# Antibody mutations at the surface of a four helix bundle protein

The target was a bacterial four helix bundle protein: MSNFRNLQIWQKSMTLTTNIYIATKNFPKEEIFTLTSQIRRSSISIPSNIAEGFGRDSNKEYLRFLNVSIASLFELQTQLEIGKNIEYLTELEFNKIYEDTRELERMLVSFIKKIKERD

The starting antibody Fv (numbered sequentially along each chain, with H: marking heavy, L: light and no prefix the target) was: VH: EVQLVQSGAEVKKPGSSVKVSCKASGGTFRYYAFSWVRQAPGQGLEWMGAINPTFGTANYAQKFQGRVTITADESTSTAYMELSSLRSEDTAVYYCARSAGLSYYLEYWGQGTLVTVSS VL: NFMLTQPHSVSESPGKTVTISCTRSSGDVEYSTVQWYQQRPGSAPTTVIYEASKRPSGVPDRFSGSIDSSSNSASLTISGLKTEDEADYYCQSADYSDEIIIFGGGTKLTVL

Computed backbone of the complex, before any changes:
Amino acid sequence: MSNFRNLQIWQKSMTLTTNIYIATKNFPKEEIFTLTSQIRRSSISIPSNIAEGFGRDSNKEYLRFLNVSIASLFELQTQLEIGKNIEYLTELEFNKIYEDTRELERMLVSFIKKIKERD
Amino acid sequence: EVQLVQSGAEVKKPGSSVKVSCKASGGTFRYYAFSWVRQAPGQGLEWMGAINPTFGTANYAQKFQGRVTITADESTSTAYMELSSLRSEDTAVYYCARSAGLSYYLEYWGQGTLVTVSS
Amino acid sequence: NFMLTQPHSVSESPGKTVTISCTRSSGDVEYSTVQWYQQRPGSAPTTVIYEASKRPSGVPDRFSGSIDSSSNSASLTISGLKTEDEADYYCQSADYSDEIIIFGGGTKLTVL
Repeated sequence: MSNFRNLQIWQKSMTLTTNIYIATKNFPKEEIFTLTSQIRRSSISIPSNIAEGFGRDSNKEYLRFLNVSIASLFELQTQLEIGKNIEYLTELEFNKIYEDTRELERMLVSFIKKIKERD
Repeated sequence: EVQLVQSGAEVKKPGSSVKVSCKASGGTFRYYAFSWVRQAPGQGLEWMGAINPTFGTANYAQKFQGRVTITADESTSTAYMELSSLRSEDTAVYYCARSAGLSYYLEYWGQGTLVTVSS
Repeated sequence: NFMLTQPHSVSESPGKTVTISCTRSSGDVEYSTVQWYQQRPGSAPTTVIYEASKRPSGVPDRFSGSIDSSSNSASLTISGLKTEDEADYYCQSADYSDEIIIFGGGTKLTVL
């Protein structure tokens, strides 16, 4: 049985997604179908593509999905900074989540390098 | 205020097992990874493994793979480390520590549990 | 995996400044964060620096951390040394590819 659930990048991205839902819970209602949904979609995409890539036997395919994950992470970082700049997030709330996204970014970059070296 | 309180000191015979507990209070148990770190007398810190209670799976240092089992019980907010096939060189203080957010920074530490292995 | 190398011991007089190095054996030291822990005899470690240069609340500003890319090392600097600073100091980082935590060997600081 495939065990992508043991990957730290998957576990941490799942926790990040949970924290994003918590942090956006009190965003203004007019954002439900705009910024709130965009931030949440970006966060979900990270663990989803890690898991899908894990299910591929080809390193080339695995890397393709991992690259979508890191691109979604960059999108999320951008959307969080917008949320801070328009004061939907306090500086403290933003810094905490952003530091977590930076840690996940470093982990994803390292993991992608490791997969590339298997060729 | 997060606190980690560990079980008391133990004296064990070679070949037996020990199970050390670490009860967390003052924060969310299920979102953060709990590491186990040991320190033999006069020696440095050595990471043994970690668990994220949300996912119930543990990650182990290679040296301890096969001898250590790390578990968590969300209902009691308690992490456990069990080390089997004890030898005299397993005599050490065993610490639990909780990560800061998603980082590998060990922000909170338990008081340590001395395990003495002697005939 | 990489190793983190610290001097085994350092000593300095009260009021002076000491620097403890932590050299990473492979890969850029900036690829992951570096933490510094203080451990007094009989006690659990406590954090003095996290993320290379940040201080937790309650840690005096005479503790500082830095990175030197040219030597691939992190440093802990303690100015205005006090006798209470006498302790063991450990640097710590992570190997993301193997998903493990790595400690330096530790440095005993003696305040003479």

All structures, and all judgements of whether binding rose, fell or held, were computed rather than measured.

## The light-chain loops and their heavy-chain partners

In round 1, L:T33V in CDR-L1 was predicted to leave the complex about as stable as before. Threonine had only grazed E103 and R106, while the similarly sized but nonpolar valine rested against R106. The hydroxyl apparently contributed little, and the starting design remained the parent.

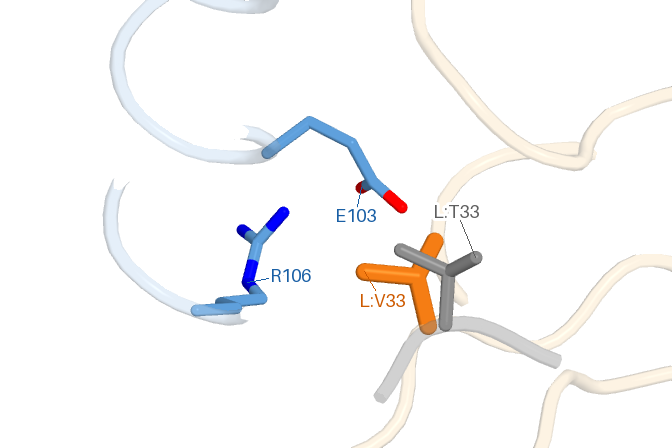
L:T33V beside E103 and R106, with the old side chain gray, the new one orange and target residues blue. The close-ups each come from a single predicted structure, whose polar contacts are dashed; only those that persist from model to model count as bonds in the text.

Round 2's variant, L:Y96R in CDR-L3, was modelled as a far weaker binder and was dropped. Tyrosine had hydrogen-bonded to E103 and R106 and lain along a helical patch formed by those residues, M107 and S110. The variant could not be placed reliably, but losing the ring and bringing a positive charge near R106 were plausible costs.

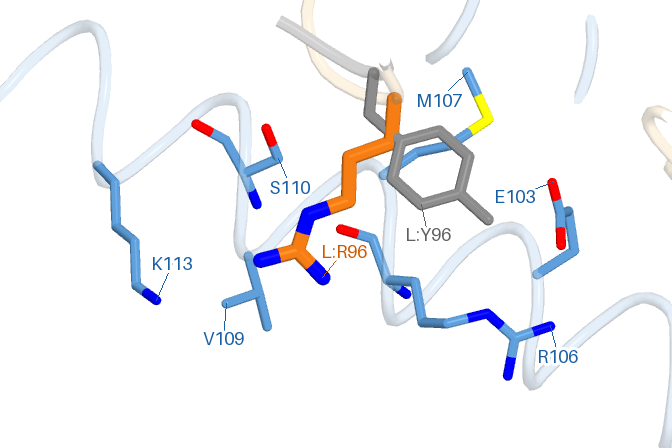
L:Y96R laid onto the parent's pose, with E103, R106, M107 and S110.

Next to the parent, round 3's L:S97T was predicted to bind about equally well, and it was not kept. Serine's backbone had hydrogen-bonded to S110 and K114, whereas threonine bonded to S110 through both backbone and side chain. Elsewhere, L:Y31 engaged R106, and H:Y104 traded contact with M107 for a hydrogen bond to K12. The gains and losses seemed to cancel.

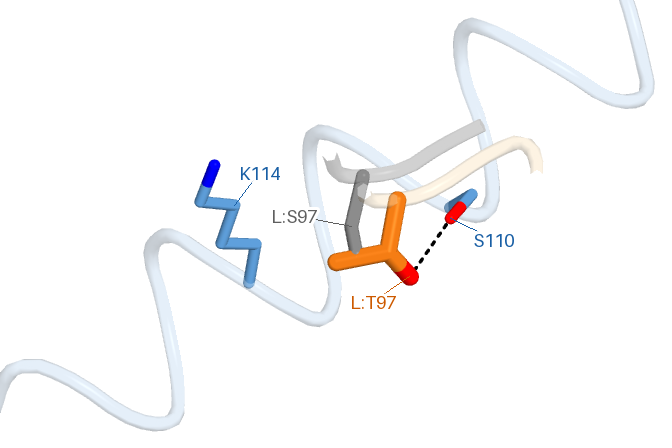
L:S97T with S110 and K114.

Round 4 evaluated H:F55L + H:Y104Q + L:Y96W, which was computed to bind far more weakly and was discarded. In the parent, H:F55 in CDR-H2 covered W10, Q11 and M14, H:Y104 in CDR-H3 touched M107, and L:Y96 held its helical patch. No dependable pose emerged, and with all three aromatic side chains altered together, none could be blamed alone.

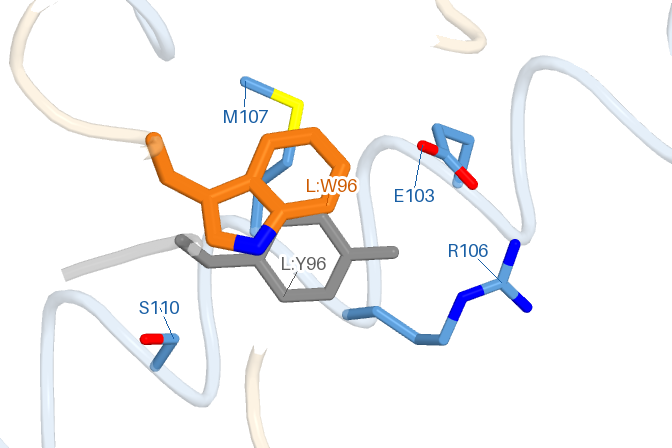
L:Y96W with E103, R106, M107 and S110.

## Around CDR-H3 and CDR-H2

Following H:S103Q in round 5, the modelled complex was more stable. Serine at this CDR-H3 position had contacted E103, and glutamine reached the target's E99 as well. A longer, uncharged polar side chain may have suited this acidic stretch by covering more of it without repulsion. The variant became the parent.

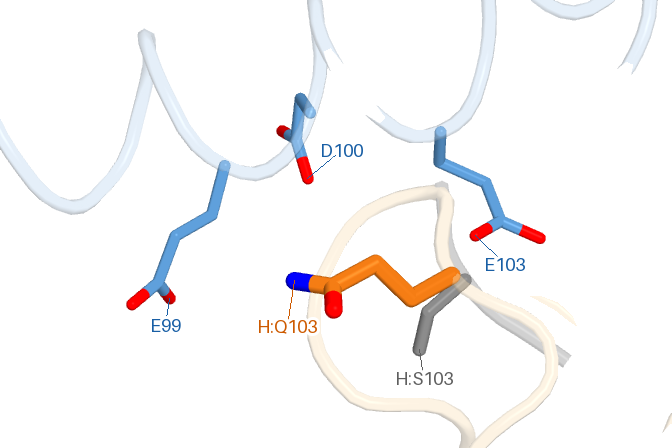
H:S103Q with the target's E99, D100 and E103.

In round 6, H:F55Y + H:T57S + L:E99S was predicted to destabilize the complex greatly and was dropped. H:Y55 kept W10 and Q11 and added M14, while H:S57 preserved the hydrogen bond to Q11. In CDR-L3, the shorter L:S99 still touched Q8 but lost glutamate's bond to its backbone. That loss may have mattered, but it was not isolated, and L:D98 gained a salt bridge to K114. The contacts did not readily explain so large a fall.

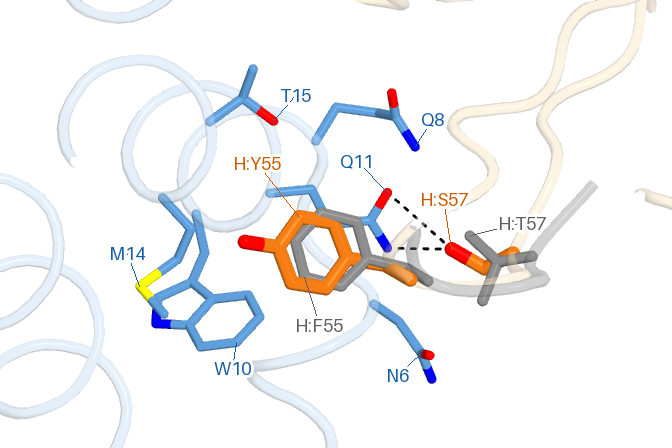
H:F55Y + H:T57S with W10, Q11, M14 and neighbouring target residues.

Round 7's variant, H:Y104H + L:T33D + L:Y96D, appeared in modelling to be a much weaker binder, so the parent stayed. H:Y104 had lain against K12 and M107, and both light-chain residues against R106. The variant had no trustworthy pose. Aspartates near R106 might look attractive, but they would also approach the acidic E103 and could hardly replace a ring's surface.

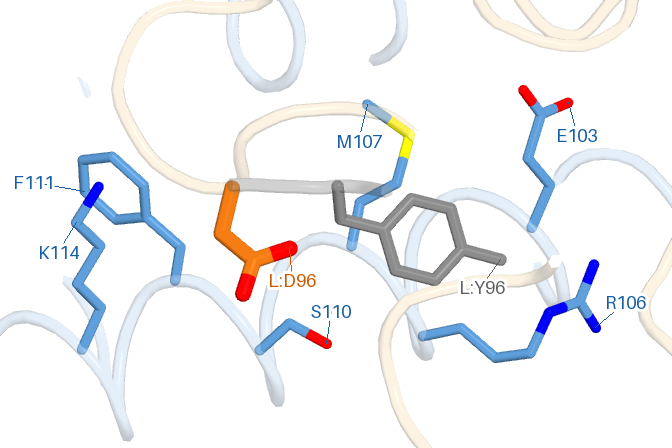
L:Y96D with E103, R106, M107, S110, F111 and K114.

Compared with the parent, round 8's H:F55H + H:L102W + H:Y104E was expected to bind far worse and was set aside. H:L102 had nestled among K12, T15, L16 and D100, its backbone hydrogen-bonded to K12 and D100. Tryptophan might have crowded that site, and glutamate might have been repelled by nearby target acids. Without a reliable pose, neither idea could be checked, nor separated from the change beside W10 and Q11.

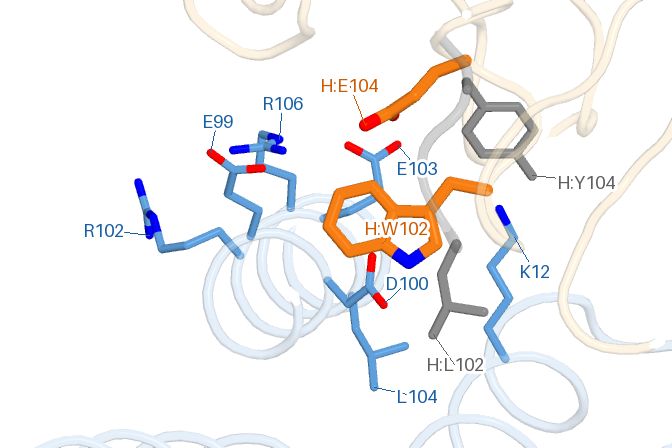
H:L102W + H:Y104E laid onto the parent's pose, with target residues including K12, D100 and E103.

Round 9 tested H:Y104F, which was predicted to bind about as strongly as the parent. Phenylalanine kept M107, gave up K12, and met E103 through packing and a backbone hydrogen bond. The tyrosine hydroxyl therefore seemed dispensable, and the parent was retained.

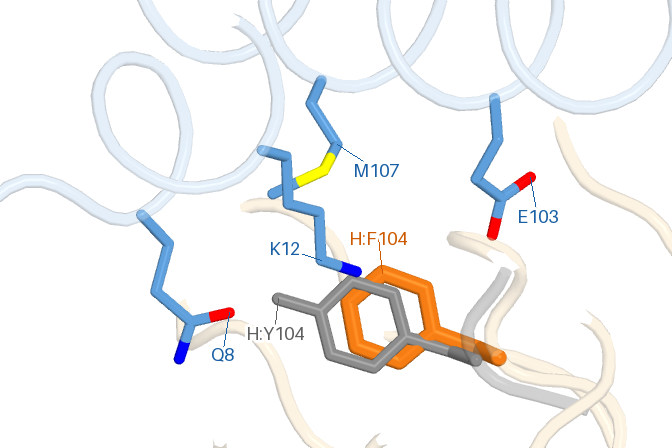
H:Y104F with Q8, K12, E103 and M107.

After H:N52I in round 10, the computed complex was more stable, and this variant became the parent. Asparagine in CDR-H2 had brushed Q11, and isoleucine only skimmed Q8, Q11 and K12. New hydrogen bonds appeared elsewhere, from the backbone of H:Y31 to T15, from H:T57 to N6, and from L:Y96 to R106. The branched, nonpolar residue may have helped indirectly by adjusting how the loops sat.

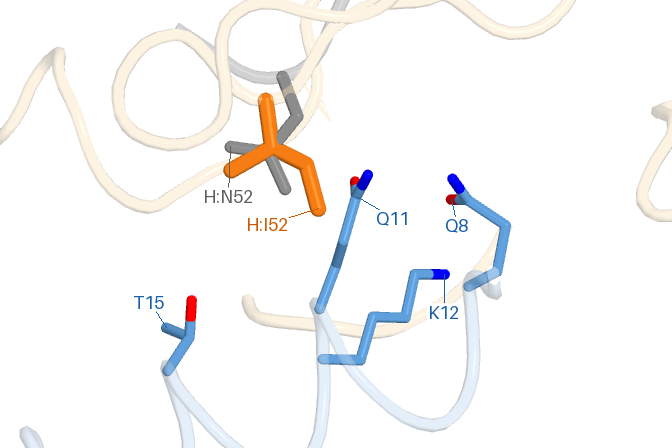
H:N52I with Q8, Q11, K12 and T15.

In round 11, H:Y104S was predicted to destabilize the complex severely and was rejected. Tyrosine had leaned on K12 and M107, with its backbone bonded to E103. The variant could not be positioned with confidence. In this parent, a small serine perhaps left unfilled the space that the ring had occupied.

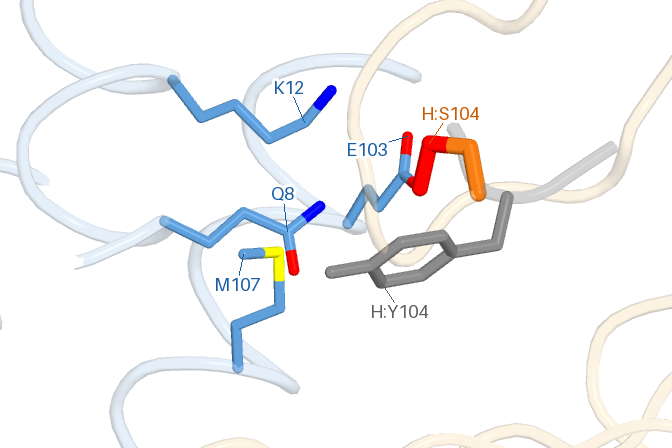
H:Y104S with Q8, K12, E103 and M107.

## CDR-L1 and the light-chain framework

Round 12's variant, L:V29I in CDR-L1, was modelled as essentially no different a binder. Neither aliphatic residue made lasting contact with the target. H:N59 gained contact with Q8, to no evident benefit, and the mutation was not kept.

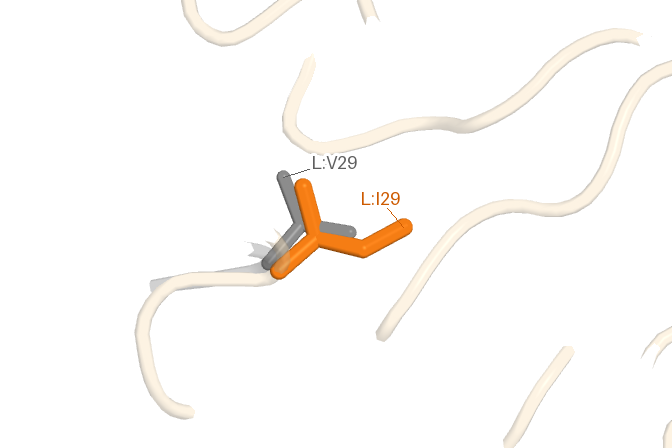
L:V29I, with no target residue near enough to draw.

Beside the parent, round 13's L:Y50H was expected to bind about equally well. Neither ring at this framework position engaged the target steadily, which probably explained the tolerance. The parent was unchanged.

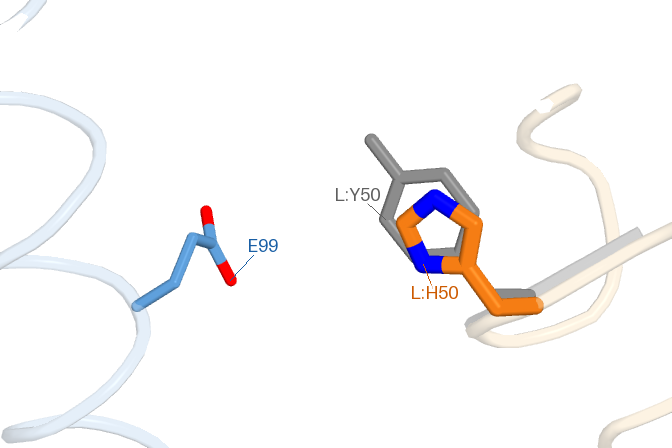
L:Y50H with the target's E99.

## The loops facing E103 and R106

Round 14 evaluated L:Y96N, which was predicted to bind far more weakly and was dropped. Tyrosine had bonded to E103 and R106 while also covering M107 and S110, and no reliable pose was found for its replacement. Asparagine can form hydrogen bonds, but presumably lacked the necessary reach and flat surface.

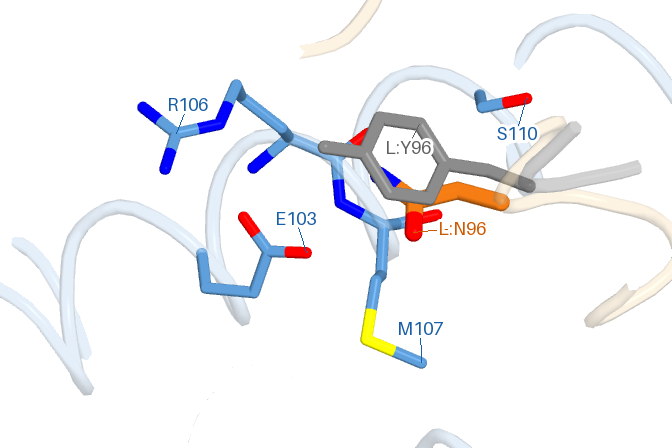
L:Y96N laid onto the parent's pose, with E103, R106, M107 and S110.

Following H:Q103S + H:Y104S + L:Y31D in round 15, the modelled complex was more stable, and the variant was carried forward. H:S103 touched E103 as glutamine had. H:S104 lost tyrosine's contacts with K12 and M107 and merely grazed E103. In CDR-L1, L:Y31 had brushed R106 and K113, and aspartate brushed only R106, to which L:Y96 lost its hydrogen bond.

These contacts did not explain the gain. Aspartate may have been attracted to R106, or paired serines may have let CDR-H3 settle differently. Since H:Y104S alone had fared so badly in the same parent, its effect evidently depended on the accompanying mutations.

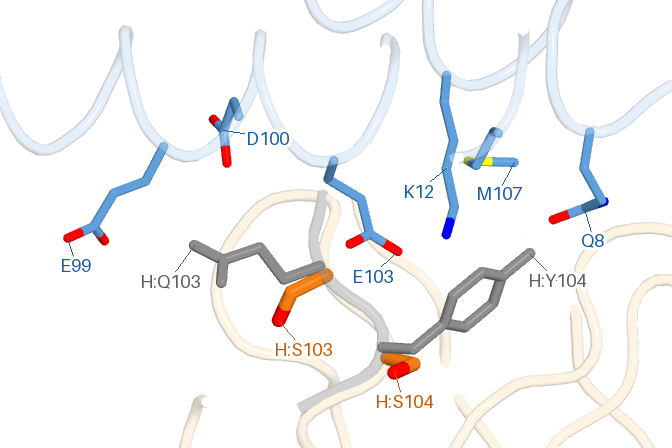
H:Q103S + H:Y104S with target residues including K12, E99, E103 and M107.

## The interface as a whole

The round 15 variant ranked highest and was predicted to bind far better than the start, from which it differed by H:N52I + H:Y104S + L:Y31D.

Its sequence was: VH: EVQLVQSGAEVKKPGSSVKVSCKASGGTFRYYAFSWVRQAPGQGLEWMGAIIPTFGTANYAQKFQGRVTITADESTSTAYMELSSLRSEDTAVYYCARSAGLSSYLEYWGQGTLVTVSS VL: NFMLTQPHSVSESPGKTVTISCTRSSGDVEDSTVQWYQQRPGSAPTTVIYEASKRPSGVPDRFSGSIDSSSNSASLTISGLKTEDEADYYCQSADYSDEIIIFGGGTKLTVL

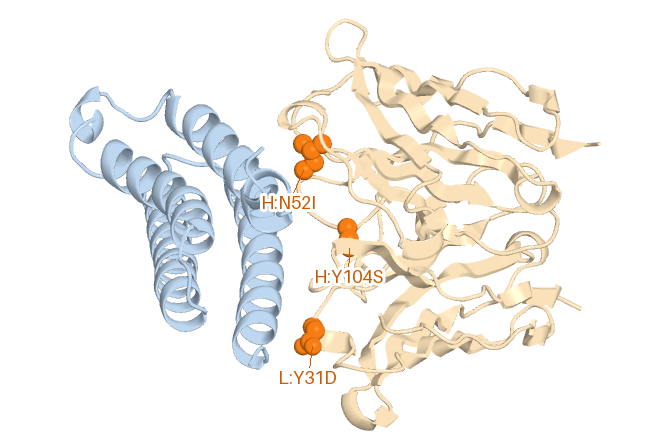
The whole final complex, with the target pale blue, the binder pale orange and side chains that differ from the start as orange spheres.

The predictions most clearly favored tyrosine at L:96, offering a ring and a hydroxyl to the patch of E103, R106, M107 and S110. Every variant that replaced it fared far worse. The best model also placed the aliphatic H:L102 among K12, T15, L16 and D100, the aromatic H:F55 over W10, Q11 and M14, and H:Y31 against T15 and T18. Polar links joined H:Y32 to N19, H:T57 to N6, L:K54 to the target's E99, L:S97 to K114 and L:E99 to the backbone of Q8, although their individual worth was not established.

Beyond those contacts, the predictions favored nonpolar isoleucine over asparagine at H:52, and either tyrosine or phenylalanine at H:104 or serine accompanied by H:S103 and L:D31. They gave little reward for mild peripheral changes, and argued against shrinking H:104 to serine alone or replacing several of the main packing residues at once.